Designing a minibinder against a DUF4252 domain-containing protein

The surface we are looking at belongs to a DUF4252 domain-containing protein from Chryseobacterium. Our 71-residue binder covers an exposed strand, the loops at either end and a neighbouring aromatic patch. Every structure and outcome here is computed, and nothing is measured.

Target sequence: MPIKKLIIALSIFFCGSLFKAQKLNDENLVIYKLKFEKNLKKTKSLKYQTVHGYSKSESLYNDFEKDLIKFGYVRTENQNNQQVFEKIKSLKEGKNNYETACLPTYRDILIYKNQNGKILKIIKVCTSCYSNQIVTLESESELLMNFSDYDALQELLE

Starting binder: GSYEPDFTKEEFKIDEKIAKELLKKLQKKYGDVFFKAVETLDGDIKLFVIAPKENFKKVLKEFKDFFESLQ

Modelled complex:
């Protein structure tokens, strides 16, 4: 009887520690890459605005990832994903003082989620256009990136 | 707005010199102006301008008017 109780107690204690470690995992950070491009003519459509245009806080809805798949994005398992997230974390957010005449194609979309899977922030990146967009629940902003930051990010995202 | 004039590689060998001259003019007039060239999947060259927001509309207009006059 005493030996069986000791074994049960050790098992319960061991399981409790594992649940806390899982809350700190970066598995809630995902990258989608555009794989299937088509010419888009409906400039007011959600697809056009996601791929080429301006996204608003409403883009953080529950079906966003399902819509990305419909738009031709694929969830990536790139071995550099951790390095991408570390690069992004090192950058400041704000207002970029530059504009570009390039029509962006946001081939890379980074999604930040809470523990419940709710999207808190997305970052849309077009490295060939030197353009990015950050959308949160309350605001829109940009990563403050120079040309070499875009070039480095492009290499990590390939 | 966007504006990305296309060139074949052969056209760009000549037009690159003209583009560099335009760039020098725009930089003298407006300061921080940059041109970027991107090769398309078809092997063509797309050229676009980057400039500070305060001058972007003026820079884009001069860039666009120049290259439209060539085509």
């Amino acid at each position: 009887m005493p030996i069986k109780k000791l074994i049960i107690a050790l098992s319960i204690f061991f399981c409790g520690s594992l649940f806390k470690a899982q809350k700190l995992n970066d598995e809630n950070l995902v990258i989608y890459k555009l794989k299937f491009e088509k010419n888009l003519k409906k400039t007011k459509s959600l697809k056009y605005q996601t791929v080429h245009g301006y996204s608003k806080s409403e883009s953080l809805y529950n079906d966003f990832e399902k819509d990305l798949i419909k738009f031709g994005y694929v969830r990536t398992e790139n071995q550099n994903n951790q390095q991408v997230f570390e690069k992004i974390k090192s950058l400041k957010e704000g207002k970029n003082n530059y504009e570009t005449a390039c029509l962006p194609t946001y081939r890379d979309i980074l999604i930040y989620k809470n523990q419940n899977g709710k999207i808190l922030k997305i970052i849309k990146v077009c490295t060939s256009c030197y353009s990015n967009q950050i959308v949160t629940l309350e605001s829109e902003s940009e990563l403050l990136m120079n040309f070499s930051d875009y070039d480095a990010l492009q290499e990590l995202l390939e | 707005g966007s504006y990305e004039p296309d060139f074949t590689k052969e056209e760009f060998k000549i037009d690159e010199k003209i583009a560099k001259e335009l760039l020098k003019k725009l930089q003298k007039k407006y300061g921080d102006v940059f041109f970027k060239a991107v090769e398309t999947l078809d092997g063509d060259i797309k050229l676009f301008v980057i400039a500070p927001k305060e001058n972007f509309k003026k820079v884009l207009k001069e860039f666009k008017d120049f290259f439209e006059s060539l085509q």

The binder's third strand pairs with the target backbone at Glu99 and Ala101, beside the rings of target Tyr98, Tyr130 and Phe147. Each trial swaps binder residues in the baseline, the best design so far.

1. Tyr3Glu + Phe34Leu + Lys53Gln is predicted to bind far worse. In the baseline, binder Tyr3 makes a backbone hydrogen bond to target Ala101, Phe34 rests on target Tyr98 and Phe147, and Lys53 hydrogen-bonds to target Asn96 and Asn97. The variant cannot be placed reliably, so we cannot tell which swap matters.

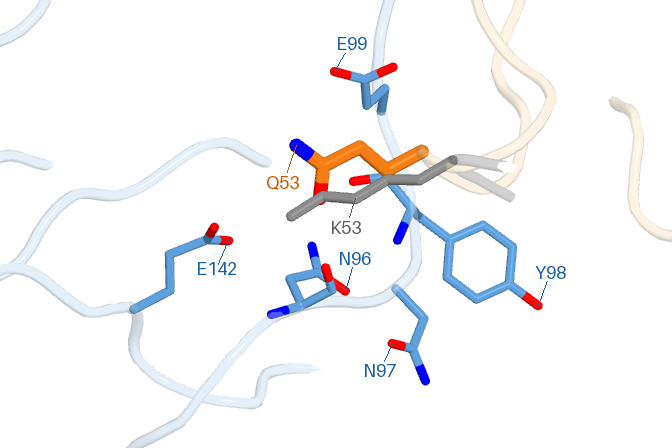
Lys53Gln near target Asn96 to Glu99, overlaid on the earlier pose, with the old side chain gray, the new one orange and the target blue. The close-ups each come from a single predicted structure, whose polar contacts are dashed; the text follows the consensus of the predictions, so the two can differ.

2. Pro52Lys + Lys58Glu is expected to help, and both swaps enter the baseline. Binder position 52 lies against target Tyr98 before and after, while position 58 makes no lasting contact. The contacts do not explain the gain, though lysine may suit the third strand better than proline.

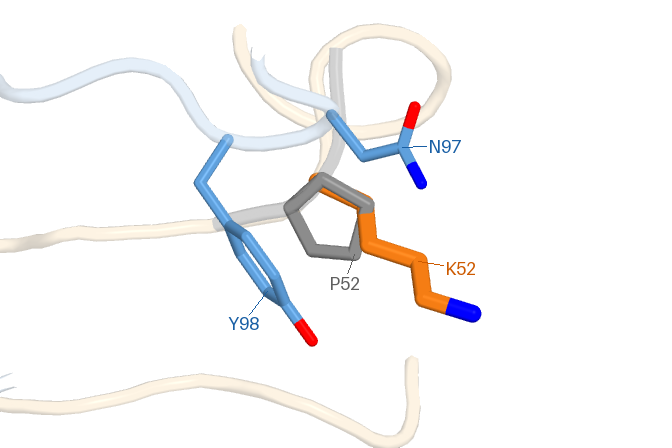
Pro52Lys beside target Asn97 and Tyr98.

3. With Lys9Gly + Glu39Trp + Lys53Arg, the modelled interface deteriorates sharply, leaving no dependable pose. Of the original residues, only Lys53 engages the target. Arginine keeps its charge but has a broader tip that may fit poorly; glycine could also loosen the binder's first helix.

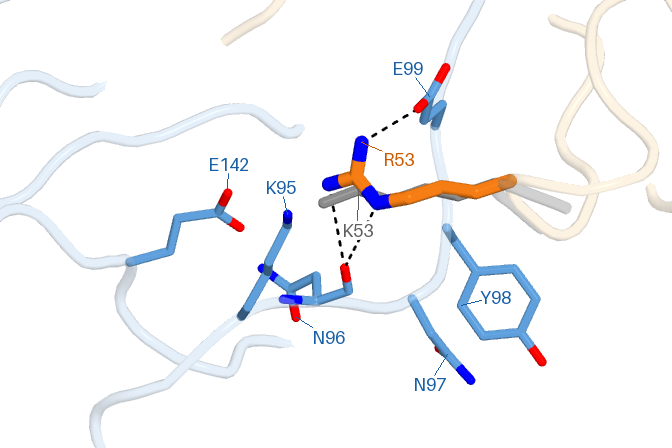
Lys53Arg with target Lys95 to Glu99 and Glu142.

4. Tyr3Phe + Val49Pro is expected to hurt badly, and the binder's placement becomes uncertain. Both original residues share backbone hydrogen bonds with target Ala101. Proline lacks an amide hydrogen and distorts strands, making it the likelier culprit.

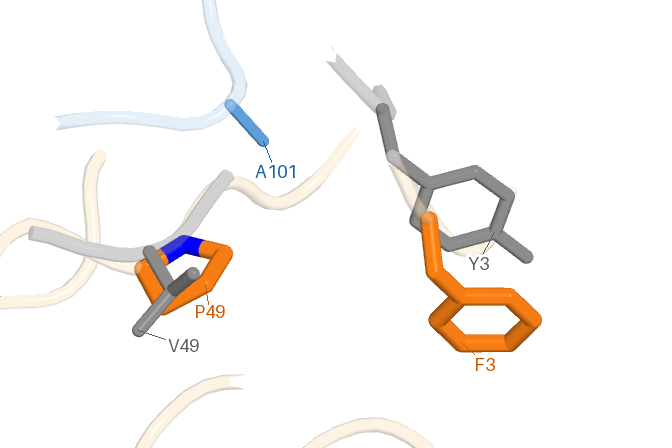
Val49Pro and Tyr3Phe around target Ala101.

5. For Glu4Asp + Ile45Val + Lys52Glu, the predicted effect is strongly negative, with no clear docking. Binder Glu4 hydrogen-bonds to the backbone of target Leu103, which the shorter aspartate may not reach. Reversing the charge at position 52, beside target Tyr98, could also contribute.

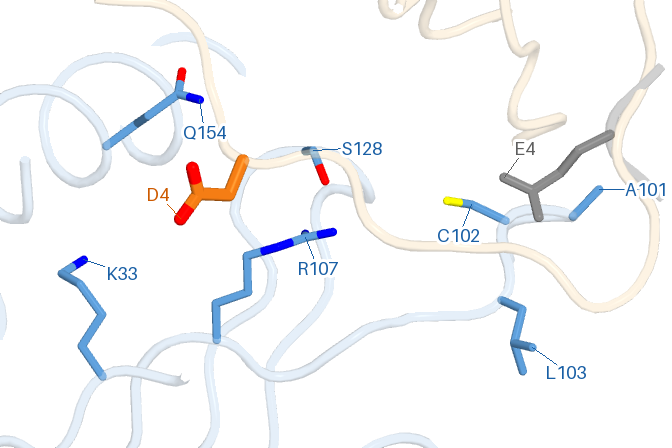
Glu4Asp overlaid on the earlier pose, near target Cys102, Leu103 and Arg107.

6. Glu39Phe + Lys53Gln + Leu60Gln is predicted to bind much worse, and no convincing complex forms. Glutamine may not reproduce the bond from Lys53 to target Asn96. Binder Leu60 only grazes target Ala101, but a polar replacement might unsettle its own helix.

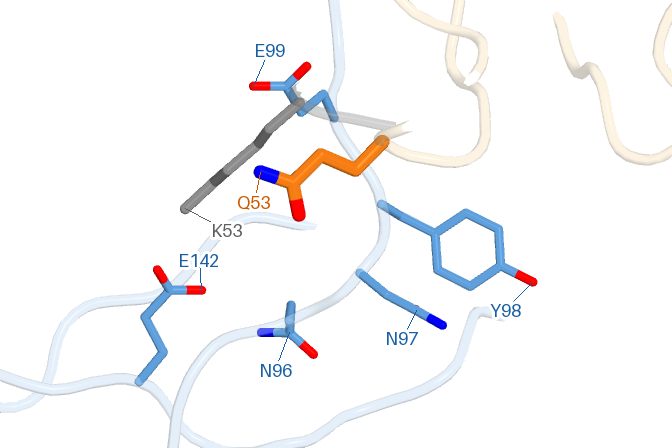
Lys53Gln with target Asn96 to Glu99 and Glu142.

7. Glu10Phe + Lys13Glu + Asp32Asn is expected to hurt greatly, leaving the pose unresolved. Of these positions, only Asp32 holds the target, leaning on its Tyr98 and hydrogen-bonding to it. Asparagine is similar in size but neutral, so it may accept that bond less well.

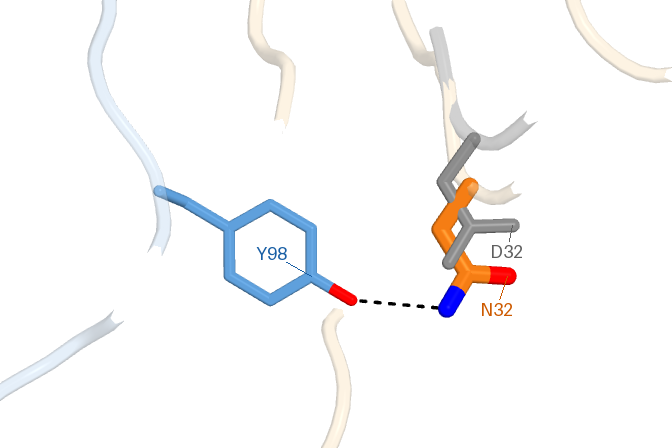
Asp32Asn beside target Tyr98.

8. With Lys9Met + Ile45Met + Phe56Tyr, the predicted effect is heavily negative. Binder Phe56 lies across target Glu99, Thr100 and Ala101, where an added hydroxyl may be hard to bury. We have no trustworthy pose to check, and the methionines could act through the fold.

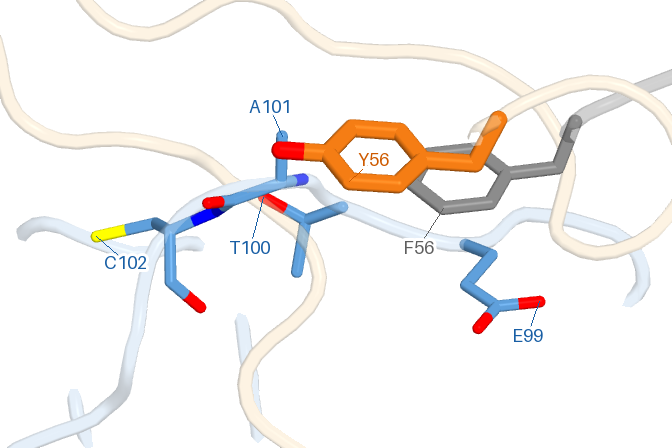
Phe56Tyr overlaid on the earlier pose, by target Glu99 to Ala101.

9. Phe34Ile + Lys53Gln is predicted to bind far worse, and here we can inspect the complex. Ile34 keeps target Phe147 but loses Tyr98. Gln53 retains only the backbone bond to target Asn97, giving up the Asn96 bond and the packing against Asn97 and Tyr98. Target Tyr130 gains a hydrogen bond from binder Lys36 but loses contact with binder Phe48. Both swaps uncover target Tyr98, a plausible reason for the decline.

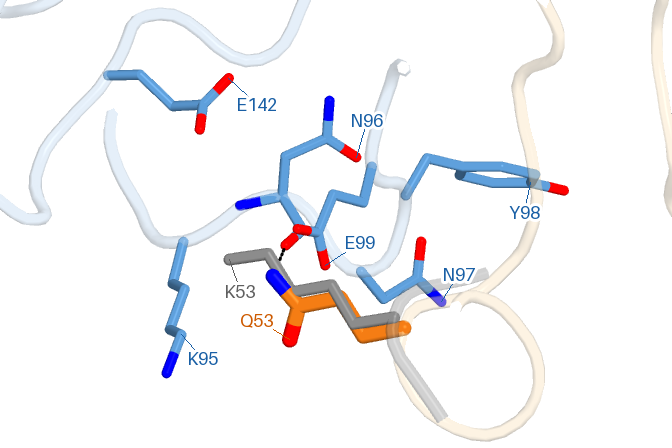
Lys53Gln alongside target Lys95 to Glu99.

10. Gly1Gln + Phe34Arg is expected to hurt severely, and the binder finds no settled position. Gly1 only brushes the target, whereas Phe34 sits against target Tyr98 and Phe147. A flexible, charged arginine probably substitutes poorly for a ring there.

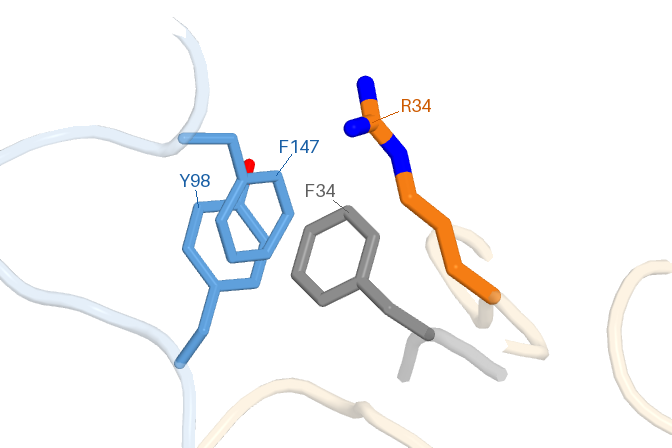
Phe34Arg with target Tyr98 and Phe147.

11. With Lys13Leu + Asp32Tyr, the modelled interface deteriorates greatly. Binder position 13 stays off the interface, while Tyr32 loses both the hydrogen bond and the packing that aspartate makes with target Tyr98. This suggests that a small acceptor suits the loop better than another ring.

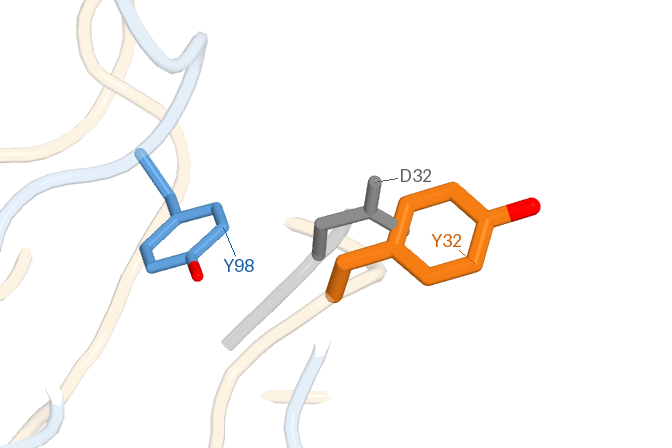
Asp32Tyr and target Tyr98.

12. Asp32Gln + Glu39Leu is predicted to bind much worse, without a reliable pose. Binder Glu39 has no regular target partner, so suspicion falls on the bond from Asp32 to target Tyr98. Glutamine can hydrogen-bond, but it is longer and uncharged.

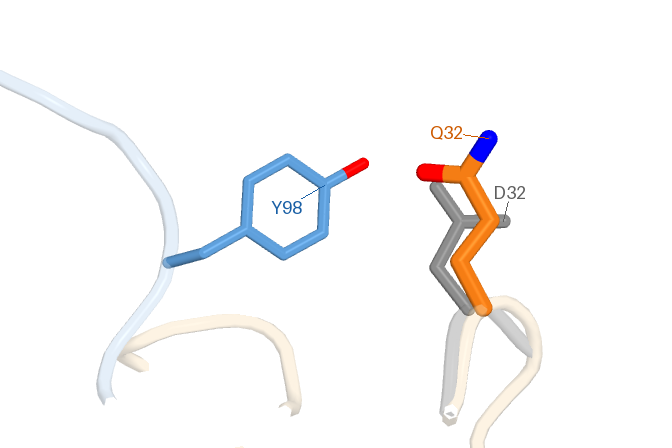
Asp32Gln overlaid on the earlier pose, near target Tyr98.

13. For Lys9Tyr + Glu10Arg + Lys53Arg, the predicted effect is strongly negative, and the docking is uncertain. Binder positions 9 and 10 lie off the baseline interface. Positive charge alone may be insufficient beside target Asn96, although arginine again arrives with other swaps.

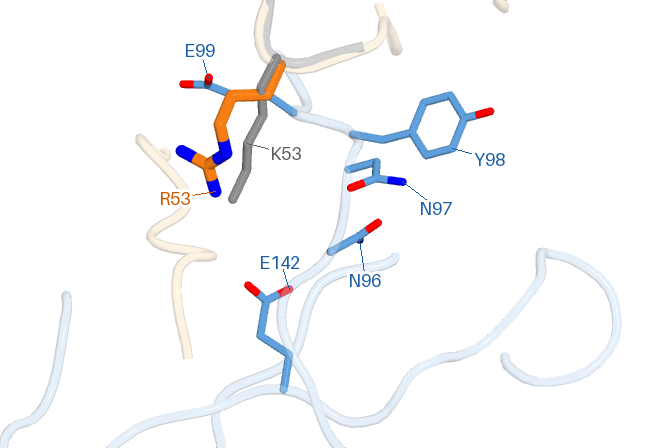
Lys53Arg overlaid on the earlier pose, by target Asn96 to Glu99.

14. Ser2Ala + Lys36Met + Phe56Trp is expected to hurt substantially. Ala2 settles against target Leu103, and Trp56 keeps target Glu99, Thr100 and Ala101. However, Met36 holds only target Tyr130, losing Phe147, and binder Ile50 loses target Tyr130. Thinner coverage of the aromatic patch may be the cost.

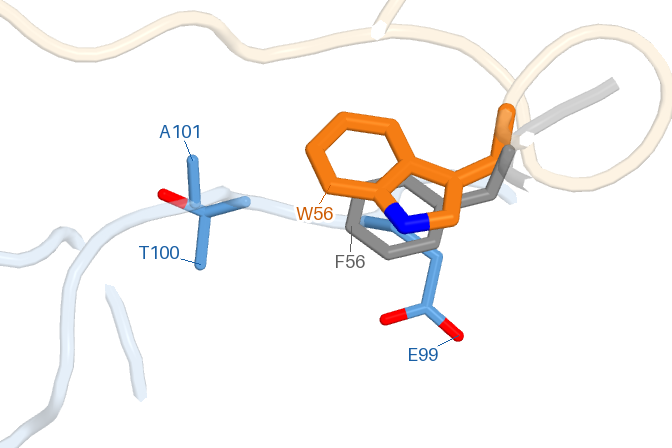
Phe56Trp with target Glu99, Thr100 and Ala101.

15. Glu4Gln + Ala51Leu is predicted to bind far worse, with no credible placement. Binder Ala51 pairs with the backbone of target Glu99, and leucine may crowd that pairing. Meanwhile, glutamine removes the charge from the group that bonds to target Leu103.

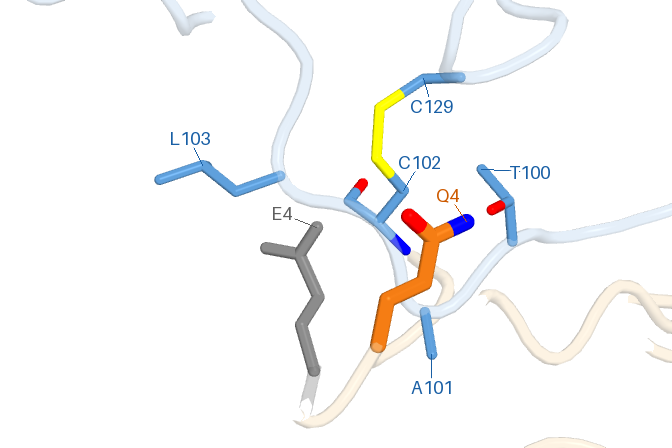
Glu4Gln overlaid on the earlier pose, near target Thr100 to Leu103.

16. With Glu4Gln + Lys53Gly, the modelled interface deteriorates severely, and the pose is undefined. These swaps touch opposite ends of the site, at target Leu103 and Asn96. Glycine removes the side chain lying along target Asn97 and Tyr98, and may also weaken the binder's third helix.

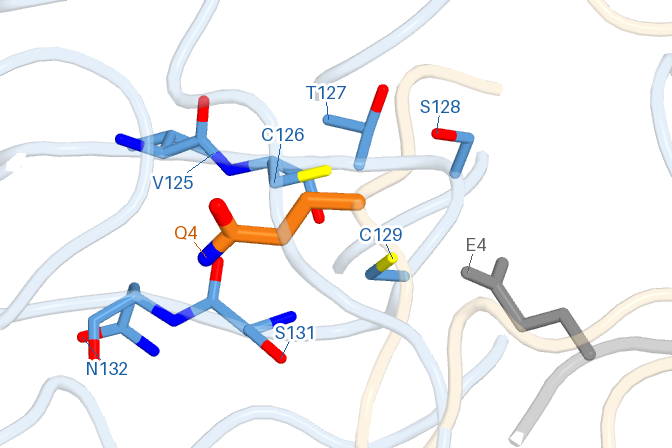
Glu4Gln overlaid on the earlier pose, with target Val125 to Cys129.

17. Asp6Phe + Asp44Lys + Val49Ala is expected to hurt badly, leaving no dependable complex. Neither aspartate holds the target, and alanine could still make the backbone bond to target Ala101, so the contacts offer little explanation. Valine's preference for strands may matter.

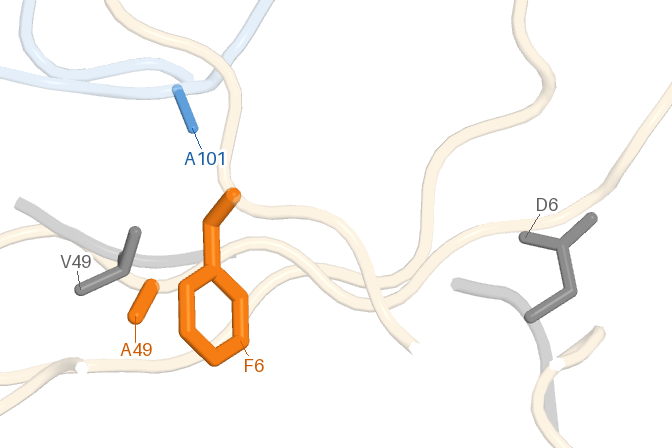
Val49Ala and Asp6Phe with target Ala101.

18. Ser2Val + Pro5Val + Ala19Pro is predicted to bind better, and all three join the baseline. Ser2 only skims target Ala101 to Leu103, whereas Val2 rests against Leu103, a natural hydrophobic pairing. The other swaps make no lasting target contact but may help the fold, so we cannot credit Val2 alone.

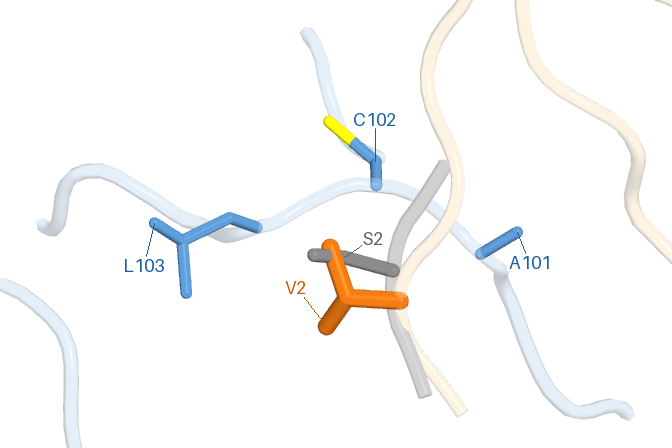
Ser2Val beside target Ala101, Cys102 and Leu103.

19. For Gly1Phe + Ala51Val, the predicted effect is strongly negative, and the binder cannot be placed with confidence. Gly1 lightly touches target Glu99 to Ala101, and Ala51 bonds to the backbone of that same stretch. Extra bulk at either position may push the strands apart.

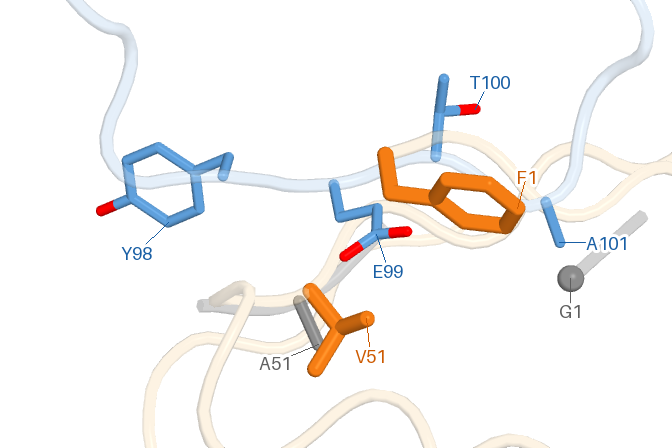
Gly1Phe and Ala51Val overlaid on the earlier pose, along target Tyr98 to Ala101.

The best design comes from trial 18 and carries Ser2Val + Pro5Val + Ala19Pro + Pro52Lys + Lys58Glu. It is predicted to bind far better than the start, with a confidently modelled interface.

Final binder: GVYEVDFTKEEFKIDEKIPKELLKKLQKKYGDVFFKAVETLDGDIKLFVIAKKENFKEVLKEFKDFFESLQ

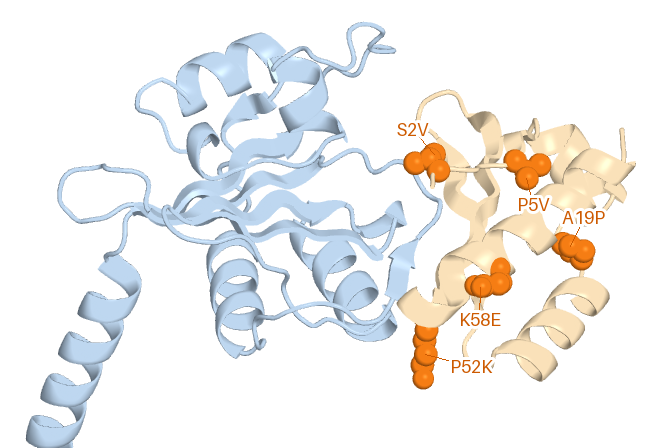
The final complex, with the target pale blue, the binder pale orange and side chains that differ from the start as orange spheres.

So what does this target want? The predictions favor backbone pairing: binder Tyr3 and Val49 with target Ala101, Ala51 with target Glu99, and Lys53 with target Asn97. That appears to call for a strand-forming residue at binder position 49 and a small one at 51.

Around this pairing, they favor nonpolar cover. Binder Phe34, Phe48 and Ile50, helped by Lys36 and Lys52, cover the target's aromatic patch. Binder Phe56 lies over the target strand, Val2 meets target Leu103, and Val38 meets target Ser128. The preferred polar partners are binder Glu4 for target Leu103, Asp32 for target Tyr98 and Lys53 for target Asn96.

Because the swaps always come in groups, each single-position preference remains an inference. With that caution, the predictions argue against proline in the pairing strand, bulk at binder position 51, removing the ring at 34, enlarging the ring at 56, and even conservative changes at 4, 32 and 53.